# Nanobody substitutions against an LprI-like domain

The target was the lysozyme inhibitor LprI-like N-terminal domain-containing protein from Sphingobium.

Target sequence: MPVSAYAASCDAPRNGFDNVYCFAKVYMDLDRQLNENYVALMKLLNPAQKQVLRDGQRGWIAARDKQCYRSEGNSNAVNIDCALSTTRGRIQFLSDRLAECRGTGCNLSKLGRVGDS

Starting nanobody, numbered sequentially rather than by an antibody scheme: QVQLQESGGGLVQPGGSLRLSCAASGTIFSIPLMGWYRQAPGKERELVASITRDGIAGYAESVEGRFTISRDNVKNTLYLQMNSLKPEDTAMYYCRDVFGTSWGQGTQVTVSS

The predicted pose of the binder on its target:
Amino acid sequence: MPVSAYAASCDAPRNGFDNVYCFAKVYMDLDRQLNENYVALMKLLNPAQKQVLRDGQRGWIAARDKQCYRSEGNSNAVNIDCALSTTRGRIQFLSDRLAECRGTGCNLSKLGRVGDS
Amino acid sequence: QVQLQESGGGLVQPGGSLRLSCAASGTIFSIPLMGWYRQAPGKERELVASITRDGIAGYAESVEGRFTISRDNVKNTLYLQMNSLKPEDTAMYYCRDVFGTSWGQGTQVTVSS
């Protein structure tokens, strides 16, 4: 039976490209949250610290792409669960750094990390 | 990093059609998921349609049946065919690698009588 593509009820994308629109919509919201946390954190940093965070964020983007995009094989180009999970983790990482800066003081030893731990 | 340039916007009457183009500065063959987005004045940017490298497309409910996304991996161009346009479709339209880090200038679509 042909599976019709229809406008998404996006409660939970279930596989790689089963709901292409729904995945992209959920990811757009995560990307917005990520950028909001990044911008808020940047406002609390001096120029040298901003550069450390910027480099860490660029490293994280490269790591996400390497981990979640299958550039070889060409049949499944994006691992959806990987992209969602790693981005949610980065949102939390930035939120933790932001809370530290607003509270007891920025944790500078973690600021440049590429991973979320 | 591939640069993307939107074009094809303009003023059109309700019920009219437009075809938007998104020209890439390099190959889009390796970009697994691309999308068209729009932002009306005073509103948040929203996803309109997305398409995989292999041509599997998905649409926002508000445009399904009226809009068609397509990609030409040889010409490195993404398209949005917009039919039966409504005033509510008035917005700045953007194309993007879904996992990209920046936005282009967009192309304005205005649906007005």

All structures and binding effects described here were computed, and none was measured.

## CDR2 and the CDR3 pocket

The first mutant, R53Q with F99W, scored below the starting design. The binder's Arg53 in CDR2 had hydrogen-bonded to the backbone of target Asn74. Its Phe99 in CDR3 had filled a pocket lined by target Phe23, Tyr27, Arg64, Tyr69, Val78 and Ala83, with a backbone hydrogen bond to Arg64. The mutant could not be placed reliably, but tryptophan may have been too bulky for that pocket. The starting sequence remained the working design.

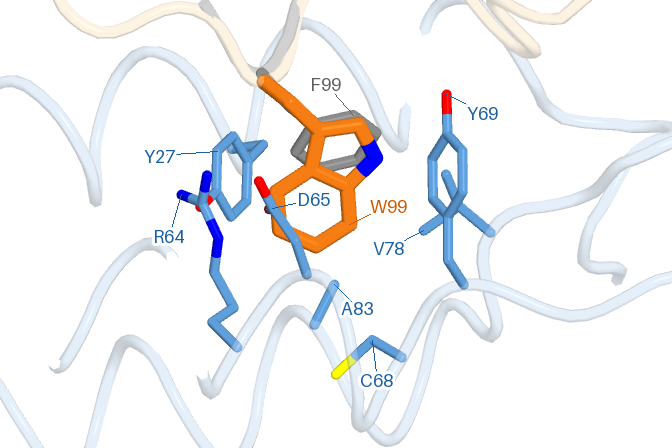
F99W among target Tyr27, Arg64, Tyr69, Val78 and Ala83, with the old side chain gray, the new one orange and target residues blue. Throughout, dashed lines are the polar contacts of just the one model drawn; the discussion ignores those that don't recur across predictions.

With S50I and T52I, predicted affinity decreased sharply. In CDR2, Ser50 had hydrogen-bonded to the backbone of target Val20, and Thr52 had rested against the helical Phe17 and Val20. No dependable complex emerged. The isoleucines removed both hydroxyls and added branched bulk near the helix, either of which could have hurt.

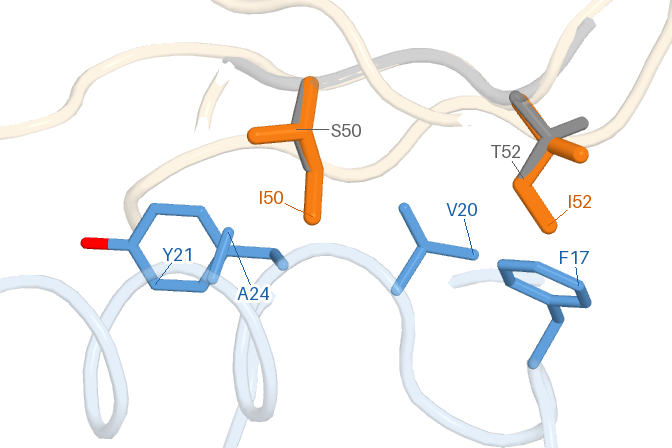
S50I and T52I overlaid on the earlier design's pose, beside target Phe17, Val20, Tyr21 and Ala24.

D54P with V98L also had a strongly negative predicted effect. The binder's Asp54 had made no lasting contact, while its Val98 had sat against target Ala24. The new binding mode was uncertain. Proline might have distorted CDR2, or the longer leucine might have crowded the helix.

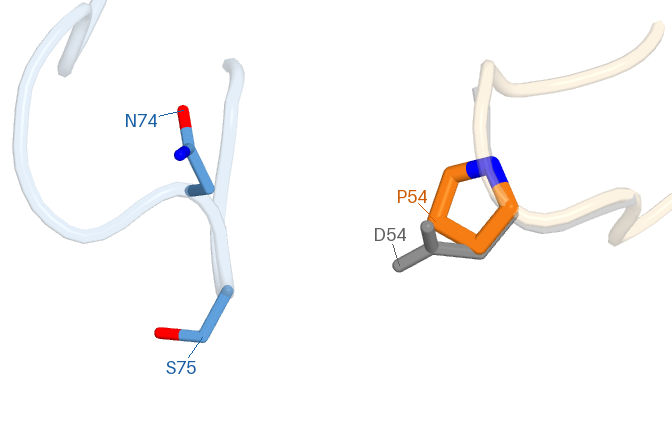
D54P superimposed on the earlier design's pose, near target Asn74 and Ser75.

The mutant carrying I56T and G58T was less likely to bind, by the model. In CDR2, Ile56 had only brushed target Phe17 and Val20, and Gly58 had grazed Tyr21. The threonines could not be located with confidence, though one made a hydrophobic edge more polar and the other added a side chain where space may have been short.

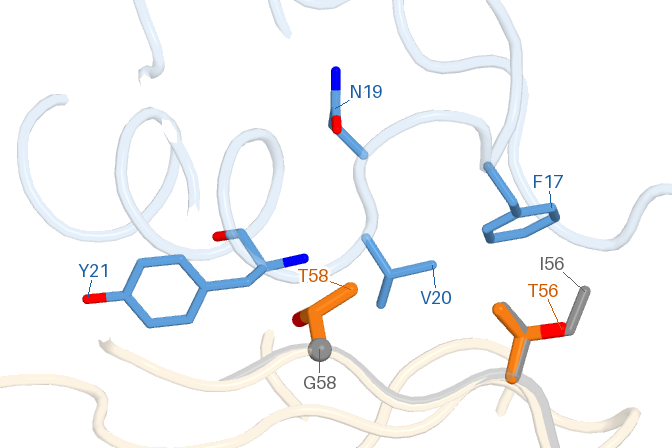
G58T and I56T laid onto the earlier design's pose, with target Phe17, Asn19, Val20 and Tyr21.

Predicted affinity was far lower for S50N with D54L, and no reliable arrangement was found. Asparagine can form hydrogen bonds, but it may have been too large to replace the binder's Ser50 against the backbone of target Val20. Leucine also replaced a charge with a hydrophobic group at binder position 54, which had no stable partner.

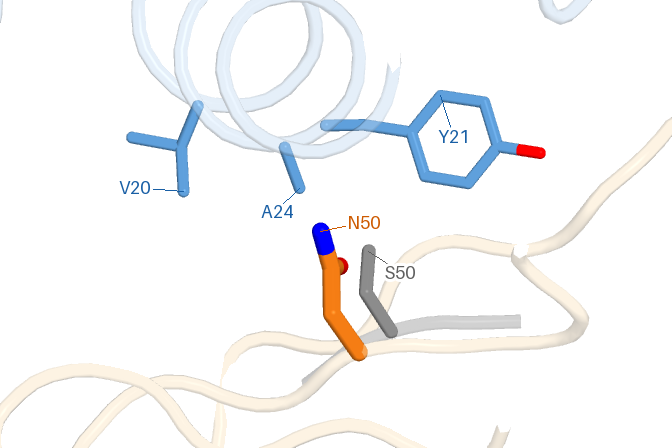
S50N beside target Val20, Tyr21 and Ala24.

D54S with F99L scored about level with the working design and was not kept. The binder's Ser54 stayed clear of the target. Its Leu99 held the backbone bond to target Arg64 and much of the pocket packing but no longer reached Val78 or Ala83, while binder Thr52 lost target Phe17. The pocket apparently did not require an aromatic ring.

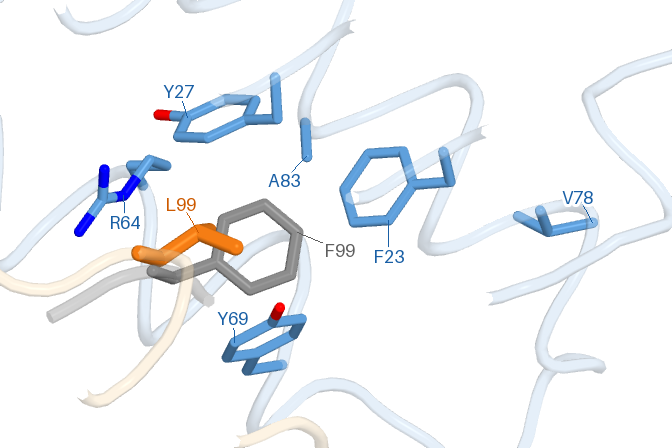
F99L among target Phe23, Tyr27, Arg64, Tyr69, Val78 and Ala83.

R53Q with F99M had a positive predicted effect and became the working design. The binder's Met99 retained all the pocket contacts of phenylalanine, while Gln53 only skimmed target Asn74. Binder Leu47 lost a backbone bond to target Tyr21, and binder Thr52 lost target Phe17, so the contacts did not explain the gain. Because the first mutant shared R53Q, methionine clearly outperformed tryptophan here, perhaps because a flexible chain adapts to the pocket.

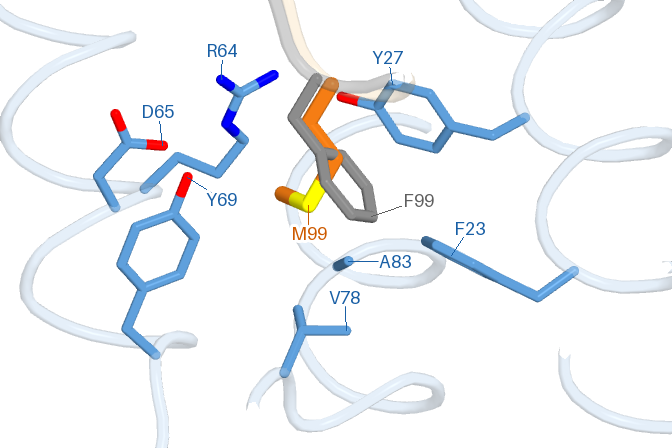
F99M with target Phe23, Tyr27, Arg64, Tyr69, Val78 and Ala83.

## The helical face around Val20 and Asp31

G58A with R96L scored far below the new working design and gave no trustworthy complex. Leucine could not replace the salt bridge from Arg96 in CDR3 to target Asp31, a plausible cause. However, alanine also added a methyl group where the binder's Gly58 had lain next to target Tyr21.

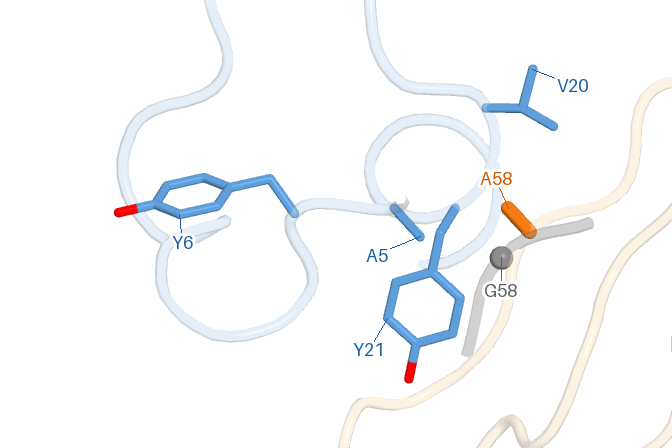
G58A near target Ala5, Tyr6, Val20 and Tyr21.

For T52M with G100K, the predicted effect was strongly negative. The binder's Thr52 had leaned on target Val20, and Gly100 in CDR3 had lain at the edge of target Asp31. A lysine near an aspartate might seem attractive, but the mutant had no well-defined placement. Replacing glycine may have strained the loop, or methionine may have fitted poorly.

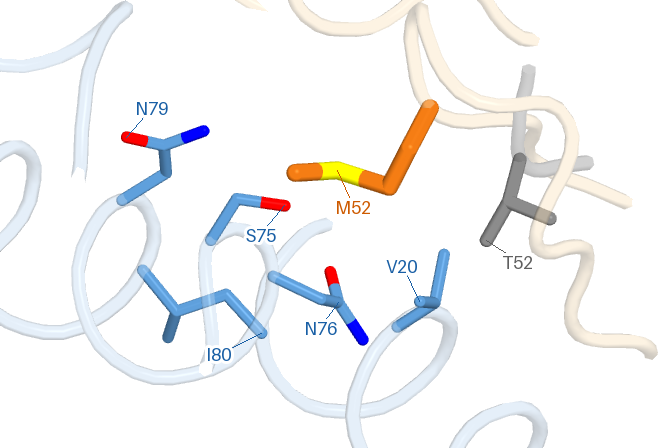
T52M with target Val20, Ser75, Asn76, Asn79 and Ile80.

Predicted affinity decreased with S50G and R96K. The binder's Ser50 by then only brushed target Tyr21 and Ala24, and glycine merely grazed Val20. Binder Lys96 preserved the salt bridge to target Asp31, and Gln53 gained contact with target Asn76. The contacts left the decline unexplained, although glycine may have left a gap and lysine offers fewer hydrogen-bonding options than arginine.

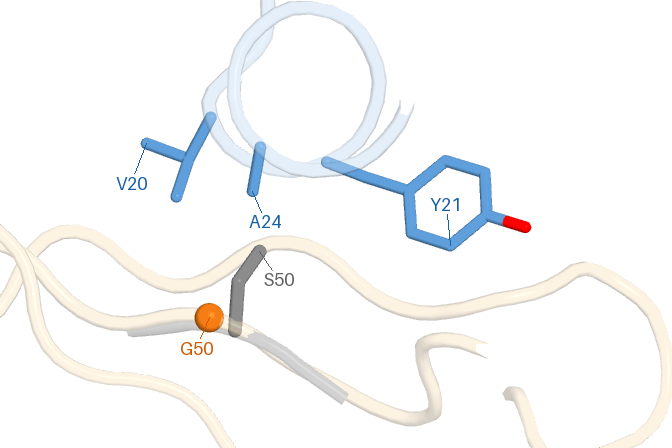
S50G beside target Val20, Tyr21 and Ala24.

## Position 99 and the flanks of CDR2

Y59V with M99V scored below the working design. At the end of CDR2, light contact with target Tyr6 and Tyr21 became light contact with Ala8 and Tyr21. The binder's Val99 kept the backbone bond to target Arg64 but fell short of Val78 and Ala83. Leucine had lost the same contacts without an evident penalty, so valine's smaller, branched shape or Y59V may have mattered too.

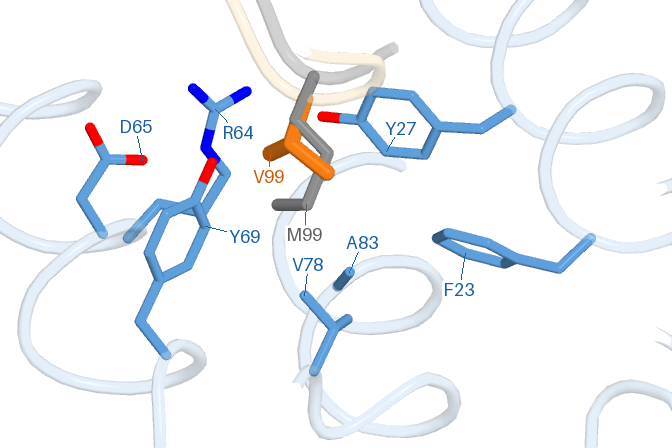
M99V among target Phe23, Tyr27, Arg64, Tyr69, Val78 and Ala83.

Y59V with M99E was much less likely to bind, by the model, and its placement was unresolved. It differed from the previous mutant only at binder position 99, so the steeper fall traced to glutamate. Burying a carboxylate in the largely hydrophobic pocket was probably costly, even with target Arg64 nearby.

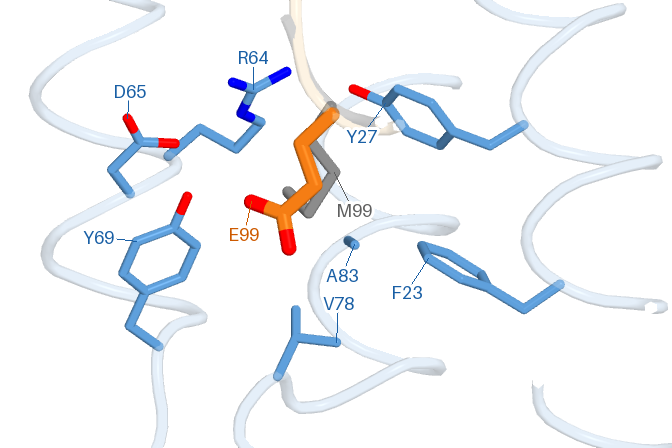
M99E overlaid on the earlier design's pose, among target Phe23, Tyr27, Arg64, Tyr69 and Val78.

Predicted affinity increased with S50T and T52Y, and both were carried forward. Where serine had made only glancing contact, the binder's Thr50 packed against target Tyr21 and Ala24 and hydrogen-bonded to the Tyr21 backbone. Binder Tyr52 kept target Val20 and also reached Val78, adding packing and a bond to its backbone. Tyrosine thus spanned helix and strand, and each new residue offered both a nonpolar surface and a hydroxyl. In the framework, Arg45 replaced Leu47 against target Met28, and Glu64 lost target Tyr6.

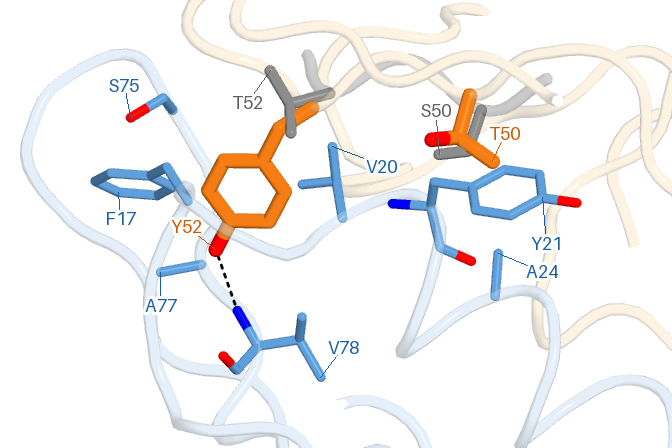
T52Y and S50T with target Val20, Tyr21, Ala24 and Val78.

The reversions T50S and M99F had a negative predicted effect. The binder's Ser50 bonded to the backbone of target Val20 again but lacked threonine's packing, and Phe99 kept its backbone bond to target Arg64 without packing against it. Binder Leu47 regained its bond to target Tyr21, but binder Ser30, Leu33 and Arg45 lost target Asn76, Val20 and Met28, respectively. The decline could not be assigned to either reversion alone.

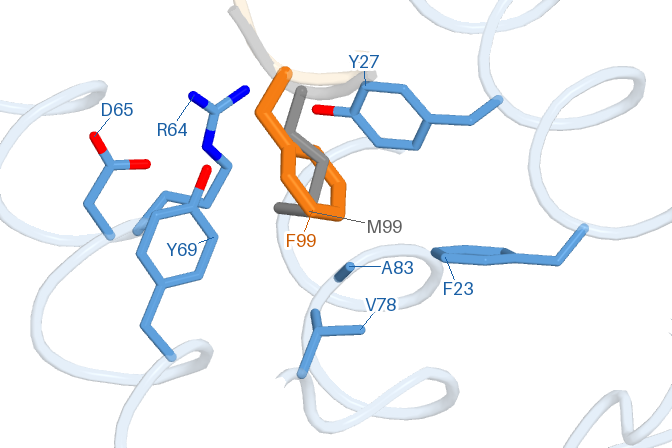
M99F among target Phe23, Tyr27, Arg64, Tyr69, Val78 and Ala83.

## CDR1 and the rim of the interface

S30D with I56L gave a lower predicted affinity than the working design. In CDR1, Ser30 had made a backbone hydrogen bond to target Asn76, which aspartate only grazed. The binder's Leu56 packed against target Gly16, Phe17 and Val20, where isoleucine had just brushed Val20, while binder Arg45 lost target Met28. The added packing apparently did not offset the losses.

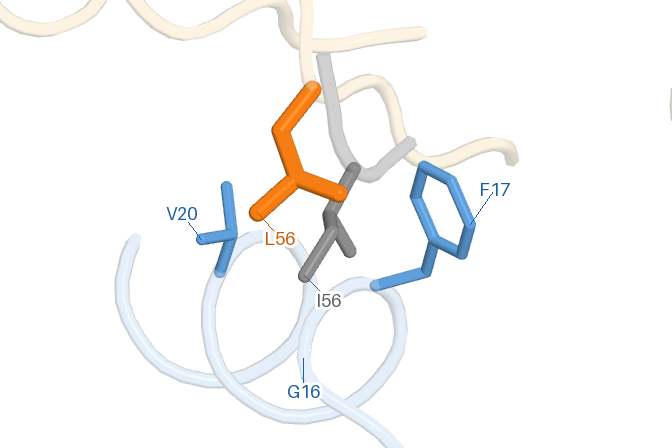
I56L beside target Gly16, Phe17 and Val20.

The mutant with P32L and Y59M was less likely to bind, by the model. Pro32 in CDR1 had nestled against target Tyr69, Asn76 and Val78, whereas leucine kept only Tyr69. Binder Met59 remained peripheral, near target Ala8 and Tyr21. The binder gained Leu33 packing with target Val78 and an Asp97 hydrogen bond to Tyr69, but lost Ser30's bond to Asn76 and Thr50's packing with Tyr21. Proline's rigidity may have held CDR1 against the target strand.

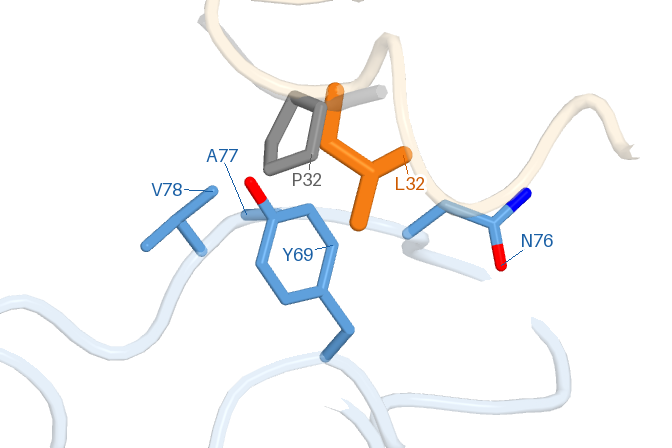
P32L with target Tyr69, Asn76, Ala77 and Val78.

I56F with M99Q scored far below the working design and had no dependable binding mode. Glutamine resembles methionine in length, but its polar amide would probably suit the hydrophobic pocket poorly. A bulky ring at binder position 56, previously just within reach of target Val20, could also have contributed.

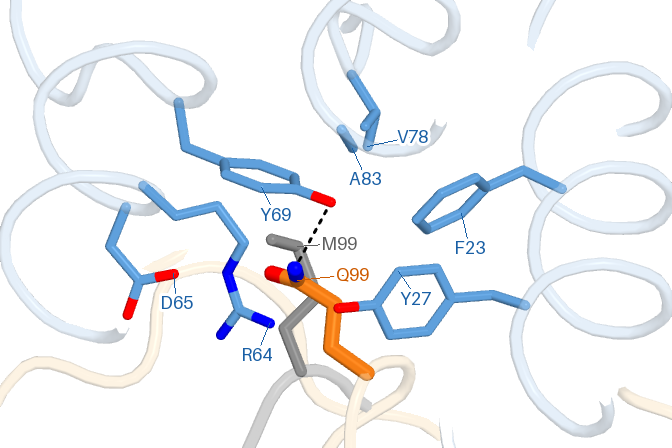
M99Q among target Phe23, Tyr27, Arg64, Tyr69, Val78 and Ala83.

Predicted affinity decreased steeply with L33I and D54I, and the complex was again uncertain. Leu33 in CDR1 had packed against target Val20 and Phe23, a fit that isoleucine's earlier branch point might have spoiled. Binder Asp54 had no lasting partner, but every mutant with a nonpolar residue there fared badly, suggesting a role in loop shape or solvation.

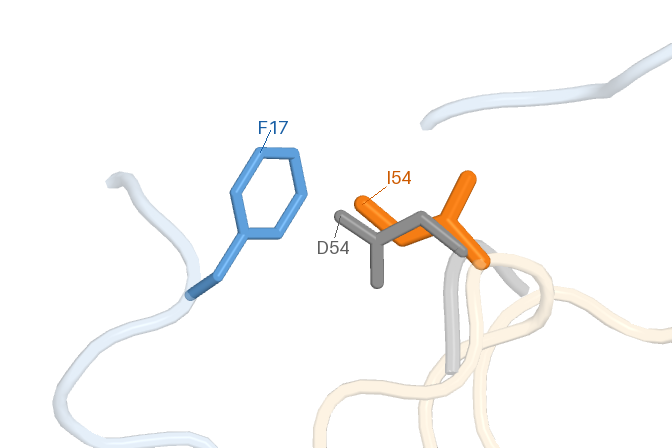
D54I laid onto the earlier design's pose, near target Phe17.

F29Y with A57V scored above the working design and replaced it. Phe29 in CDR1 had made no stable contact, whereas Tyr29 formed a backbone hydrogen bond to target Ser75. In CDR2, Val57 lost alanine's faint contact with target Val20. Binder Gln53 gained a hydrogen bond to target Glu72, while binder Arg45 and Thr50 lost packing with target Met28 and Ala24, respectively. Since the new bonds involved neither new side chain, a shift in the loops seemed a likely explanation.

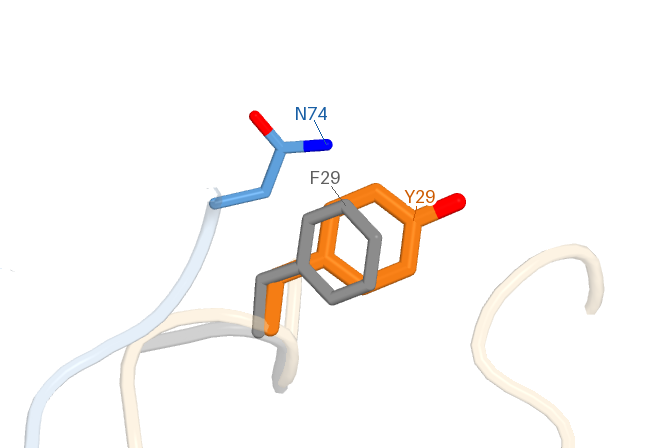
F29Y near target Asn74.

## What the target asked of a binder

The best design carried F29Y, S50T, T52Y, R53Q, A57V and F99M. Its modelled interface was confident, and its predicted affinity was far higher than that of the starting nanobody.

Final sequence: QVQLQESGGGLVQPGGSLRLSCAASGTIYSIPLMGWYRQAPGKERELVATIYQDGIVGYAESVEGRFTISRDNVKNTLYLQMNSLKPEDTAMYYCRDVMGTSWGQGTQVTVSS

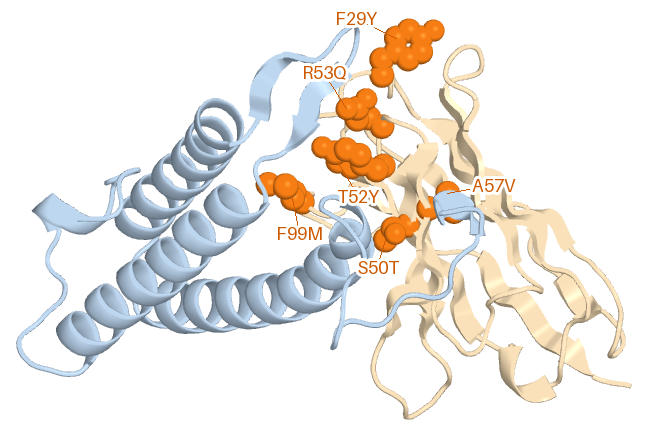
The whole final complex, with the target pale blue, the binder pale orange and side chains that differ from the start as orange spheres.

The predictions favored a medium-sized hydrophobic side chain at binder position 99, preferably methionine, in the pocket around target Phe23, Tyr27 and Tyr69, with a backbone bond to Arg64. Along the target's helical face, they favored a positive charge at binder position 96 opposite Asp31, best as arginine, and a compact threonine at 50 against Tyr21. Binder Leu33, Tyr37, Leu47 and Val98 supplied further packing on that face.

Toward the target's strands, the predictions favored binder Tyr52 spanning target Val20 and Val78, with Pro32 also against Val78. Backbone bonds from binder Tyr29 and Ser30 to target Ser75 and Asn76, and a hydrogen bond from binder Gln53 to target Glu72, completed that edge.

The predictions disfavored tryptophan, valine and polar or charged residues at binder position 99, anything larger than threonine at 50, nonpolar residues at 54, and replacing Gly58 or Gly100. Because substitutions came in pairs, most of these preferences remained inferences about which member of a pair mattered.